# Mutations in a minibinder against a Leptospira ribonuclease P protein

The target was the ribonuclease P protein component from an unclassified Leptospira.

Target sequence: MALKNPSTLRNKERIRGLFSGSNKISKYPITLLFRANGGLDTEILYCSDKTSQNAVQRNRTKRILRALVRENKDKIPDQMDIAIISKREIEDLDFTQRVELLASLLSKISQ

Starting minibinder sequence: EYKYSFKEAKEEVLRLLRERLSEEDFNELVKVFPKELDVEKQYKGVGLPNFEEIEELVSELIQAYEEYKAKKAQ

Folding the sequences together gives this model.
């Protein structure tokens, strides 16, 4: 069965819960927040930090992160709410480095 | 799903901006945000955009413009 891209996490209560009381792991420039969501499909929130100057620049970071999730679909845990937060410096890595970075972080969620 | 070339995507972004903004706002946005309108730059290392991603970029450009106007009005 082909893996689907996770949907974007949009529910405000689940987002609030994720930021108020979740697990956190980091490997510069990415931070993951995550917690089990009670049996729902995994959904992912994409976040930039405040180093970006405008909405377009903030969302370029988010577009990069979405592309990295697509490349790592087989490593996305089930039944999880996840926030992927990145500094603008993700742009300084090449594509292979970015993919491996996210894969490394995702493997730690499964442990 | 259909993927736009960068040229097609830029044309679509401009079309949607013209549709959603007054002529004055459109002209000002294009003048102040040339780098942000560079669709190839925005999607380098990401992949060619589909329509949903074009809509997102349009929304981001309008938001960036509203932020700019708010600062200028101070």
């Amino acid at each position: 069965m082909a893996l689907k891209n996770p949907s974007t996490l949009r529910n405000k209560e689940r987002i609030r819960g994720l930021f108020s009381g979740s697990n956190k792991i980091s490997k510069y420039p990415i931070t993951l927040l995550f917690r089990a969501n009670g049996g729902l499909d995994t959904e992912i929130l994409y976040c930039s930090d405040k180093t970006s100057q405008n909405a377009v620049q903030r969302n370029r970071t988010k577009r990069i992160l979405r592309a990295l999730v697509r490349e790592n679909k087989d490593k996305i845990p089930d039944q999880m709410d996840i926030a992927i937060i990145s500094k603008r410096e993700i742009e300084d890595l090449d594509f292979t480095q970015r993919v491996e970075l996210l894969a490394s972080l995702l493997s730690k969620i499964s442990q | 799903e259909y993927k736009y070339s960068f040229k097609e995507a830029k044309e679509e972004v401009l079309r949607l901006l013209r549709e959603r903004l007054s002529e004055e706002d459109f002209n000002e946005l294009v003048k102040v945000f040339p780098k942000e309108l560079d669709v190839e730059k925005q999607y380098k290392g990401v992949g060619l955009p589909n329509f949903e991603e074009i809509e997102e970029l349009v929304s981001e450009l309008i938001q960036a413009y509203e932020e700019y106007k708010a600062k200028k009005a101070q």

All structures and changes in binding were computed, and none was measured.

## Binder helix 4 and the loops

Mutating binder leucine 57 to isoleucine decreased the predicted affinity. Leu57, in helix 4, had rested against target Val56, whereas the mutant could not be placed reliably on the target. Isoleucine is just as hydrophobic but branches closer to the backbone, so side-chain shape probably mattered here. The starting design remained the current lead.

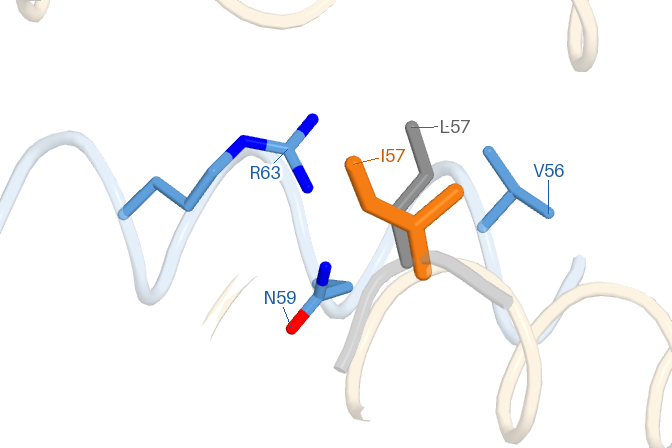
Binder leucine 57 (gray) to isoleucine (orange), with target Val56, Asn59 and Arg63 in blue. Throughout, dashed lines are the polar contacts of just the one model drawn; some don't hold up in repeat predictions, and the text doesn't count them.

A mutant combining glutamate 36 to glutamine with lysine 44 to aspartate also came out behind in the prediction. Of these two binder loop residues, Glu36 had hydrogen-bonded to target Asn54 and touched target Val56, while Lys44 had no consistent partner. The mutant had no dependable binding pose, and the two mutations could not be judged separately.

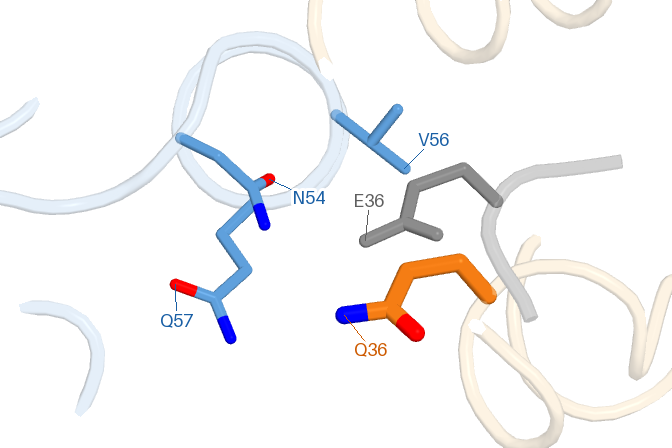
Binder glutamate 36 to glutamine, with target Asn54, Val56 and Gln57.

With lysine 44 to glutamate and glutamine 63 to glutamate, the modelled interaction became much stronger. Binder Glu44 formed salt bridges with target Arg60 and Arg98, plus a backbone hydrogen bond to Arg60. In helix 4, Glu63 kept the glutamine's contact with target Ala55 and added a salt bridge to target Arg58. Binder Lys41 also gained a backbone hydrogen bond to target Arg60. Both new carboxylates appeared to complement this arginine-rich surface, although their shares of the gain were not separated. This mutant became the current lead.

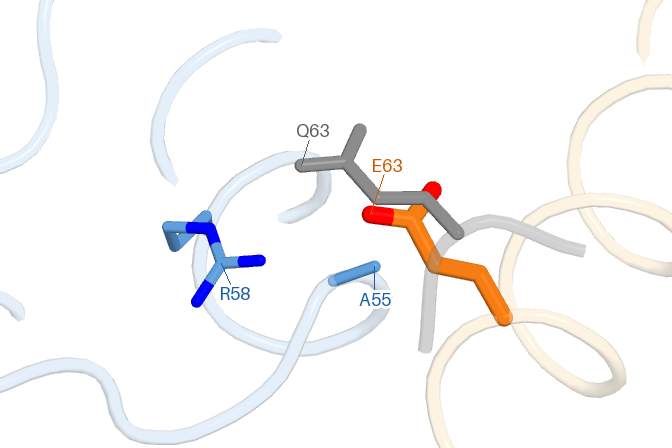
Binder glutamine 63 to glutamate, with target Ala55 and Arg58.

## Around target Arg63

Changing tyrosine 43 to glutamine and glutamate 67 to glutamine was predicted to impair binding. The ring of Tyr43, in binder helix 3, had lain against target Arg63, and Gln43 offered a hydrogen bond instead. In helix 4, Glu67 had formed a salt bridge with target Arg58, but Gln67 found no lasting partner. Losing the ring, the charge or both could have caused the decrease.

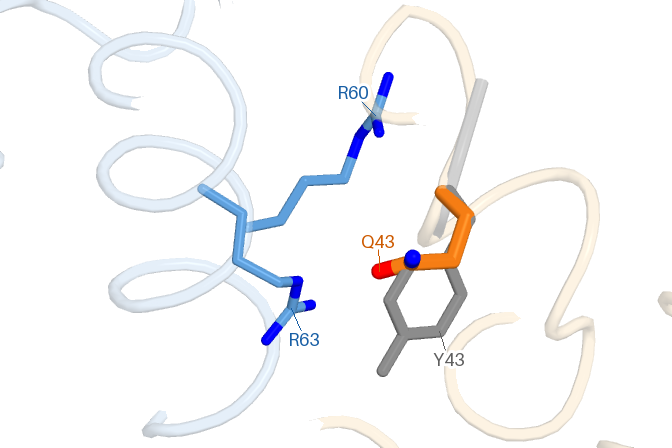
Binder tyrosine 43 to glutamine, with target Arg60 and Arg63.

Tyrosine 43 to phenylalanine, made alone, left the predicted affinity essentially unchanged. Binder Phe43 lay against target Arg63 as the tyrosine had, suggesting that the ring supplied the contact and the hydroxyl added little. The current lead stayed as it was.

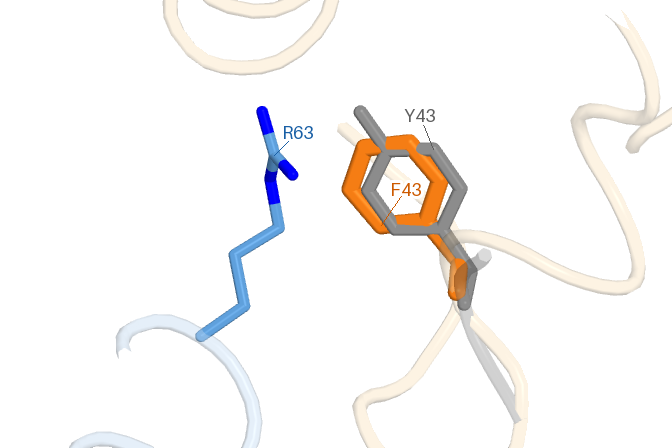
Binder tyrosine 43 to phenylalanine, with target Arg63.

When tyrosine 43 to phenylalanine was paired with glutamate 44 to tryptophan, the mutant scored below the current lead. Binder Phe43 still met target Arg63, and Trp44 kept the backbone hydrogen bond to target Arg60, but the salt bridges to target Arg60 and Arg98 disappeared. Because Phe43 alone had been neutral, the loss pointed to position 44, where a large ring apparently could not replace a negative charge.

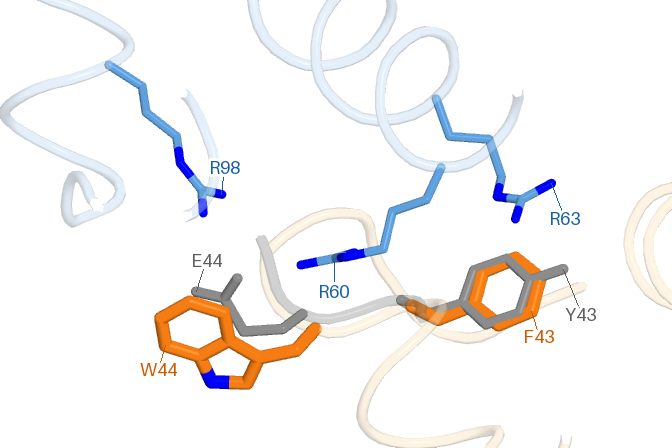
Binder glutamate 44 to tryptophan and tyrosine 43 to phenylalanine, with target Arg60, Arg63 and Arg98.

## The target surface from Asn54 to Arg60

Predicted affinity decreased sharply for leucine 61 to valine with alanine 64 to lysine, both in binder helix 4. Leu61 had contacted target Val56, and Ala64 had sat against target Asn54. No reliable complex emerged for the mutant. Valine may have fallen short of the hydrophobic contact, or the long, positive lysine may have been poorly suited to a close contact on a basic surface.

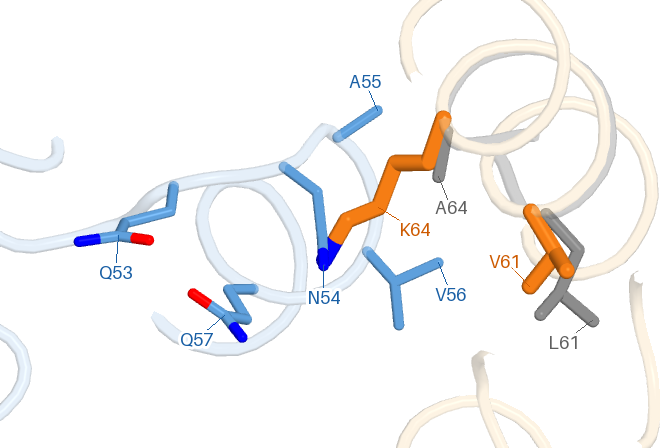
Binder alanine 64 to lysine and leucine 61 to valine, laid onto the earlier design's pose, with target Gln53 through Gln57.

The combination of glutamine 42 to aspartate and glutamate 44 to tryptophan came out far behind in the prediction. Gln42, in binder helix 3, had touched target Val56 and made a backbone hydrogen bond to target Arg60, while Glu44 had paired with target Arg60 and Arg98. The mutant's placement was too uncertain to assign contacts. The loss exceeded that of the earlier Trp44 mutant, suggesting that the shorter, charged Asp42 carried a further cost.

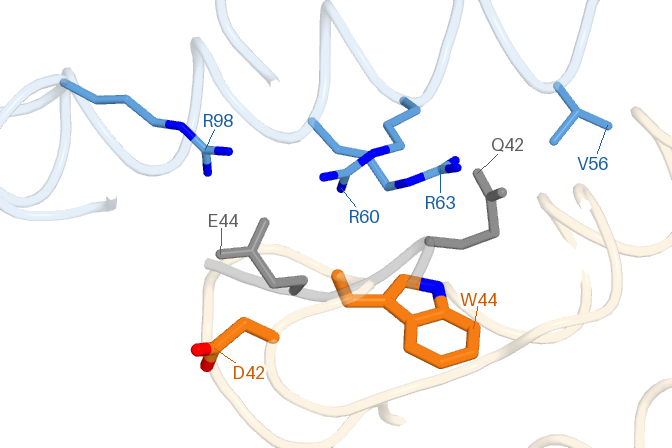
Binder glutamine 42 to aspartate and glutamate 44 to tryptophan, laid onto the earlier design's pose, with target Val56, Arg60, Arg63 and Arg98.

Glutamate 44 to tryptophan together with alanine 64 to glutamine made the modelled interaction much weaker. Binder Trp44 again kept only the backbone hydrogen bond to target Arg60. Gln64 exchanged the alanine's contact with target Asn54 for a hydrogen bond to the backbone of target Val56, and binder Gln42 gained one to target Arg63. However, hydrogen bonds from binder Glu36 to target Gln57 and from binder Val46 to target Arg70 were lost, as was the contact of binder Glu63 with target Ala55. The larger residue at position 64 may have shifted the interface, compounding the loss of the salt bridges.

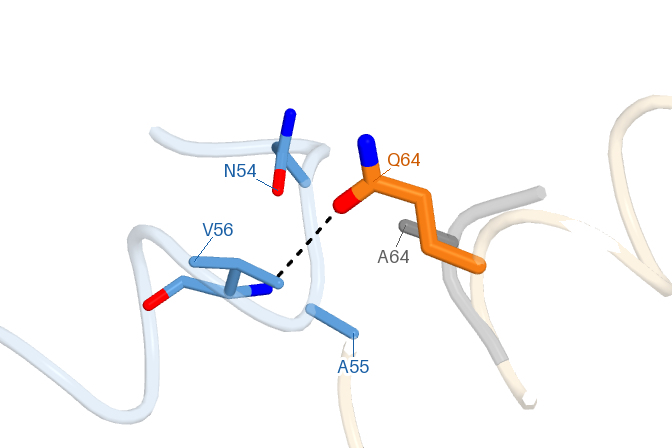
Binder alanine 64 to glutamine, with target Asn54, Ala55 and Val56.

A helix 4 mutant carrying leucine 57 to valine and glutamate 60 to glutamine scored far below the current lead. Binder Leu57 had met target Val56, and Glu60 had lain across target Ala55, Val56 and Asn59 while forming a salt bridge with target Arg63. The mutant yielded no trustworthy pose. Valine branches near the backbone like the isoleucine tried earlier, and glutamine cannot form a salt bridge, so either mutation could have contributed.

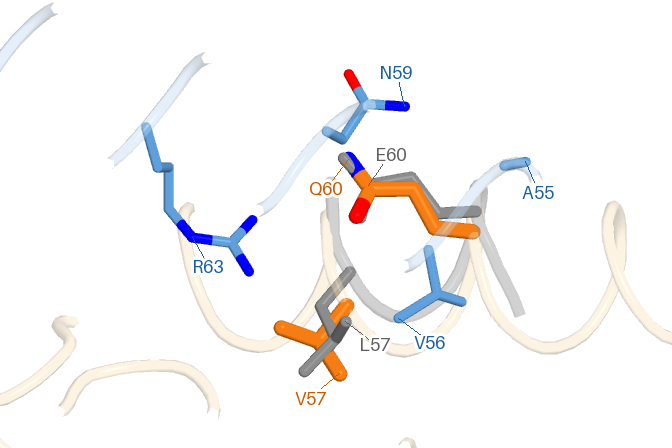
Binder glutamate 60 to glutamine and leucine 57 to valine, with target Ala55, Val56, Asn59 and Arg63.

## Binder helix 3 and its adjoining loop

Lysine 41 to aspartate, combined with tyrosine 43 to phenylalanine, was predicted to improve binding. Binder Asp41 kept the lysine's backbone hydrogen bond to target Arg60 and added a salt bridge to it, although neighboring Gln42 lost its own backbone bond to that arginine. Phe43 preserved the ring contact with target Arg63. Since Phe43 alone had made no clear difference, the gain probably came from reversing the charge beside target Arg60. Both mutations entered the current lead.

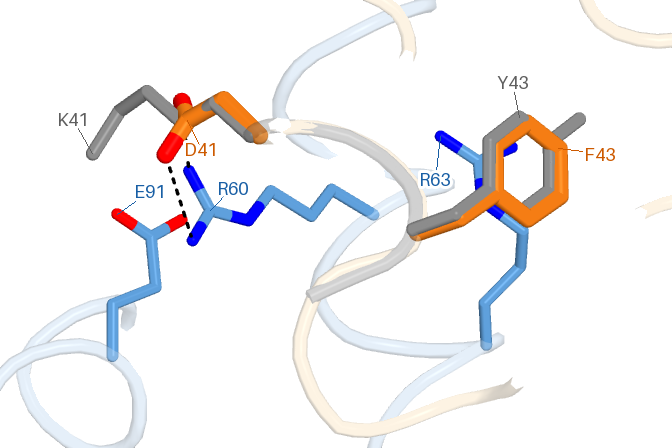
Binder lysine 41 to aspartate and tyrosine 43 to phenylalanine, with target Arg60, Arg63 and Glu91.

The single mutation of glutamate 44 to alanine greatly decreased the predicted affinity. Where binder Glu44 had formed salt bridges with target Arg60 and Arg98, Ala44 only grazed them. This mutant isolated the glutamate side chain and supported the inference that its charge and reach anchored the loop to the target.

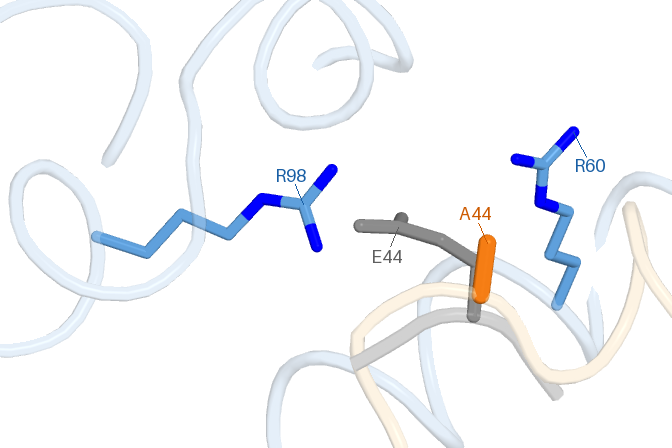
Binder glutamate 44 to alanine, with target Arg60 and Arg98.

For glycine 45 to leucine with glutamate 63 to glutamine, the modelled interaction was far weaker. Binder Gly45 had only brushed target Ala67, Phe95 and Arg98, whereas Leu45 pressed against target Ile64 and Arg98. At the same time, binder Glu44 lost its salt bridges and Gln42 lost contact with target Val56. Gln63 still touched target Ala55 but no longer paired with target Arg58. Added bulk may have displaced the loop, though its effect could not be separated from that of the missing helix 4 charge.

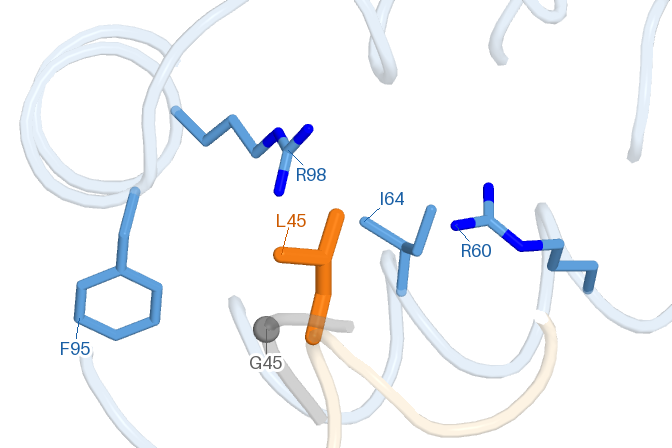
Binder glycine 45 to leucine, with target Arg60, Ile64, Phe95 and Arg98.

## Target Val56 and the nearby arginines

Mutating leucine 61 to phenylalanine increased the predicted affinity. Both side chains contacted target Val56 from binder helix 4, but the surrounding contacts changed. Binder Gln42 moved its contact from target Val56 to Arg60, and Glu67 gained a hydrogen bond to the backbone of target Ala55. Binder Val46 gave up its contact with target Ile64 and its backbone hydrogen bond to target Arg70. The larger ring may have covered the target valine more fully and settled the helix into a better position. Phe61 was carried into the current lead.

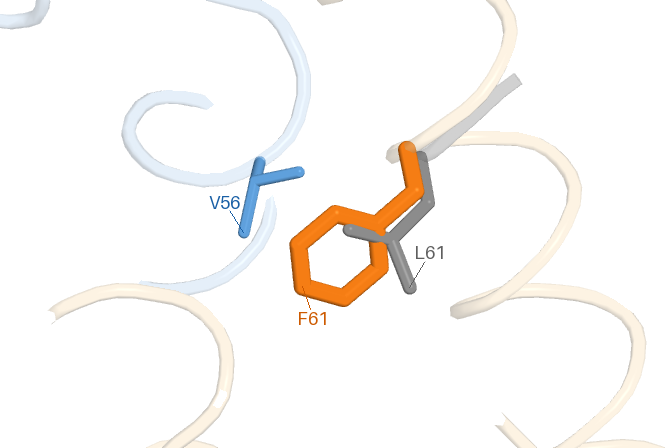
Binder leucine 61 to phenylalanine, with target Val56.

Aspartate 41 to arginine with glutamate 67 to histidine was predicted to impair binding severely. Binder Arg41 retained the backbone hydrogen bond to target Arg60 and reached target Glu91 for a salt bridge, but it brought positive charge close to target Arg60 and Arg88. His67 lost the glutamate's bonds to target Ala55 and Arg58. Elsewhere, binder Glu60 regained contact with target Ala55, and Gln42 stopped resting on target Arg60. Charge repulsion and the lost bonds probably outweighed the new salt bridge.

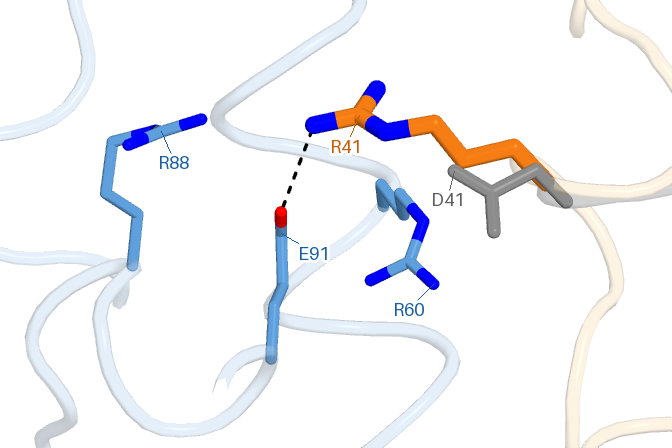
Binder aspartate 41 to arginine, with target Arg60, Arg88 and Glu91.

A loop mutant with glutamate 44 to leucine and glycine 45 to tyrosine fell far behind in the prediction. Binder Tyr45 leaned on target Phe95, which the glycine had scarcely reached, but Leu44 made no persistent contact in place of the salt bridges to target Arg60 and Arg98. Given the alanine result, removal of Glu44 could have explained much of the decrease.

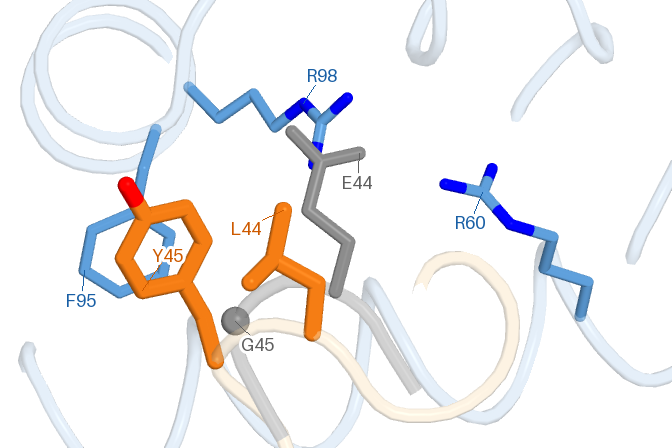
Binder glycine 45 to tyrosine and glutamate 44 to leucine, with target Arg60, Phe95 and Arg98.

Changing glutamine 42 to phenylalanine and alanine 64 to histidine greatly weakened the modelled interaction. Binder Gln42 had rested on target Arg60 and made backbone and side-chain hydrogen bonds to target Arg63, while Ala64 had sat against target Asn54. The mutant could not be positioned with confidence, so its contacts offered no explanation. Lost hydrogen bonding and crowding by the rings were both plausible.

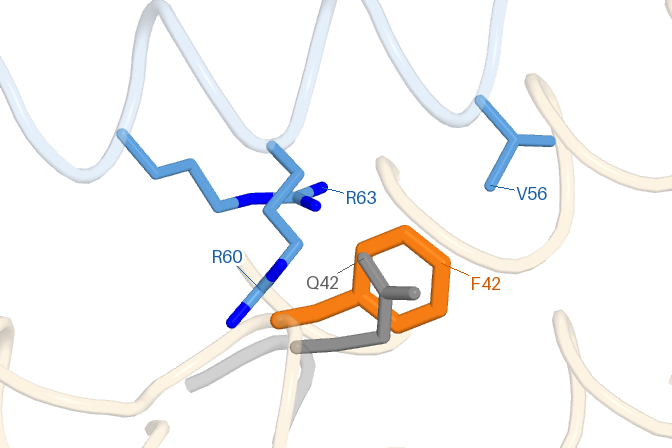
Binder glutamine 42 to phenylalanine, with target Val56, Arg60 and Arg63.

## The interface as a whole

The best design carried lysine 41 to aspartate, tyrosine 43 to phenylalanine, lysine 44 to glutamate, leucine 61 to phenylalanine and glutamine 63 to glutamate. It scored far above the starting design, and its interface was predicted with confidence.

Final minibinder sequence: EYKYSFKEAKEEVLRLLRERLSEEDFNELVKVFPKELDVEDQFEGVGLPNFEEIEELVSEFIEAYEEYKAKKAQ

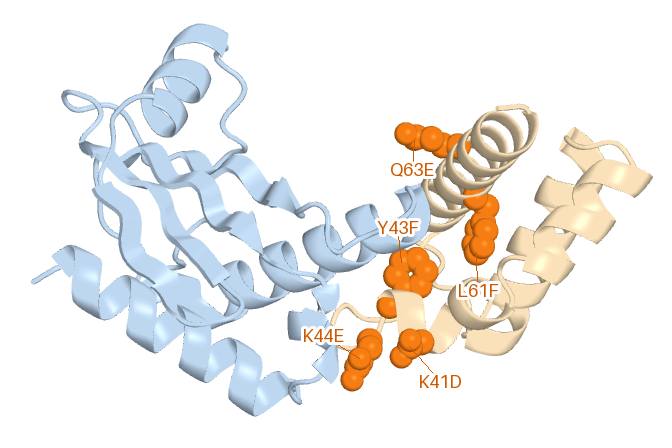
The final complex, with the target in pale blue, the binder in pale orange and side chains that differ from the start as orange spheres.

The predictions favored acidic binder side chains positioned to meet the target's arginines. The clearest case was Glu44, between target Arg60 and Arg98. Asp41 near target Arg60 was also favored, although only its backbone hydrogen bond persisted in the final model. In helix 4, Glu60 paired with target Arg63, and Glu63 and Glu67 with target Arg58, but none of these was tested alone.

Around target Val56, the predictions favored hydrophobic residues of a particular shape: leucine at binder position 57 and phenylalanine at 61. Either tyrosine or phenylalanine at 43 served against target Arg63, which binder Val46 also touched. Binder Glu36 supplied hydrogen bonds to target Asn54 and Gln57, and Gln42 did so to target Arg63.

The predictions argued most clearly against removing Glu44, and also against branching near the backbone at binder position 57. With less certainty, because the mutations came in pairs, they disfavored positive charge at 41, neutralized glutamates in helix 4, replacement of Gln42, and bulk in place of Gly45 or Ala64. New contacts did not rescue predicted binding in any mutant that gave up salt bridges to the target's arginines.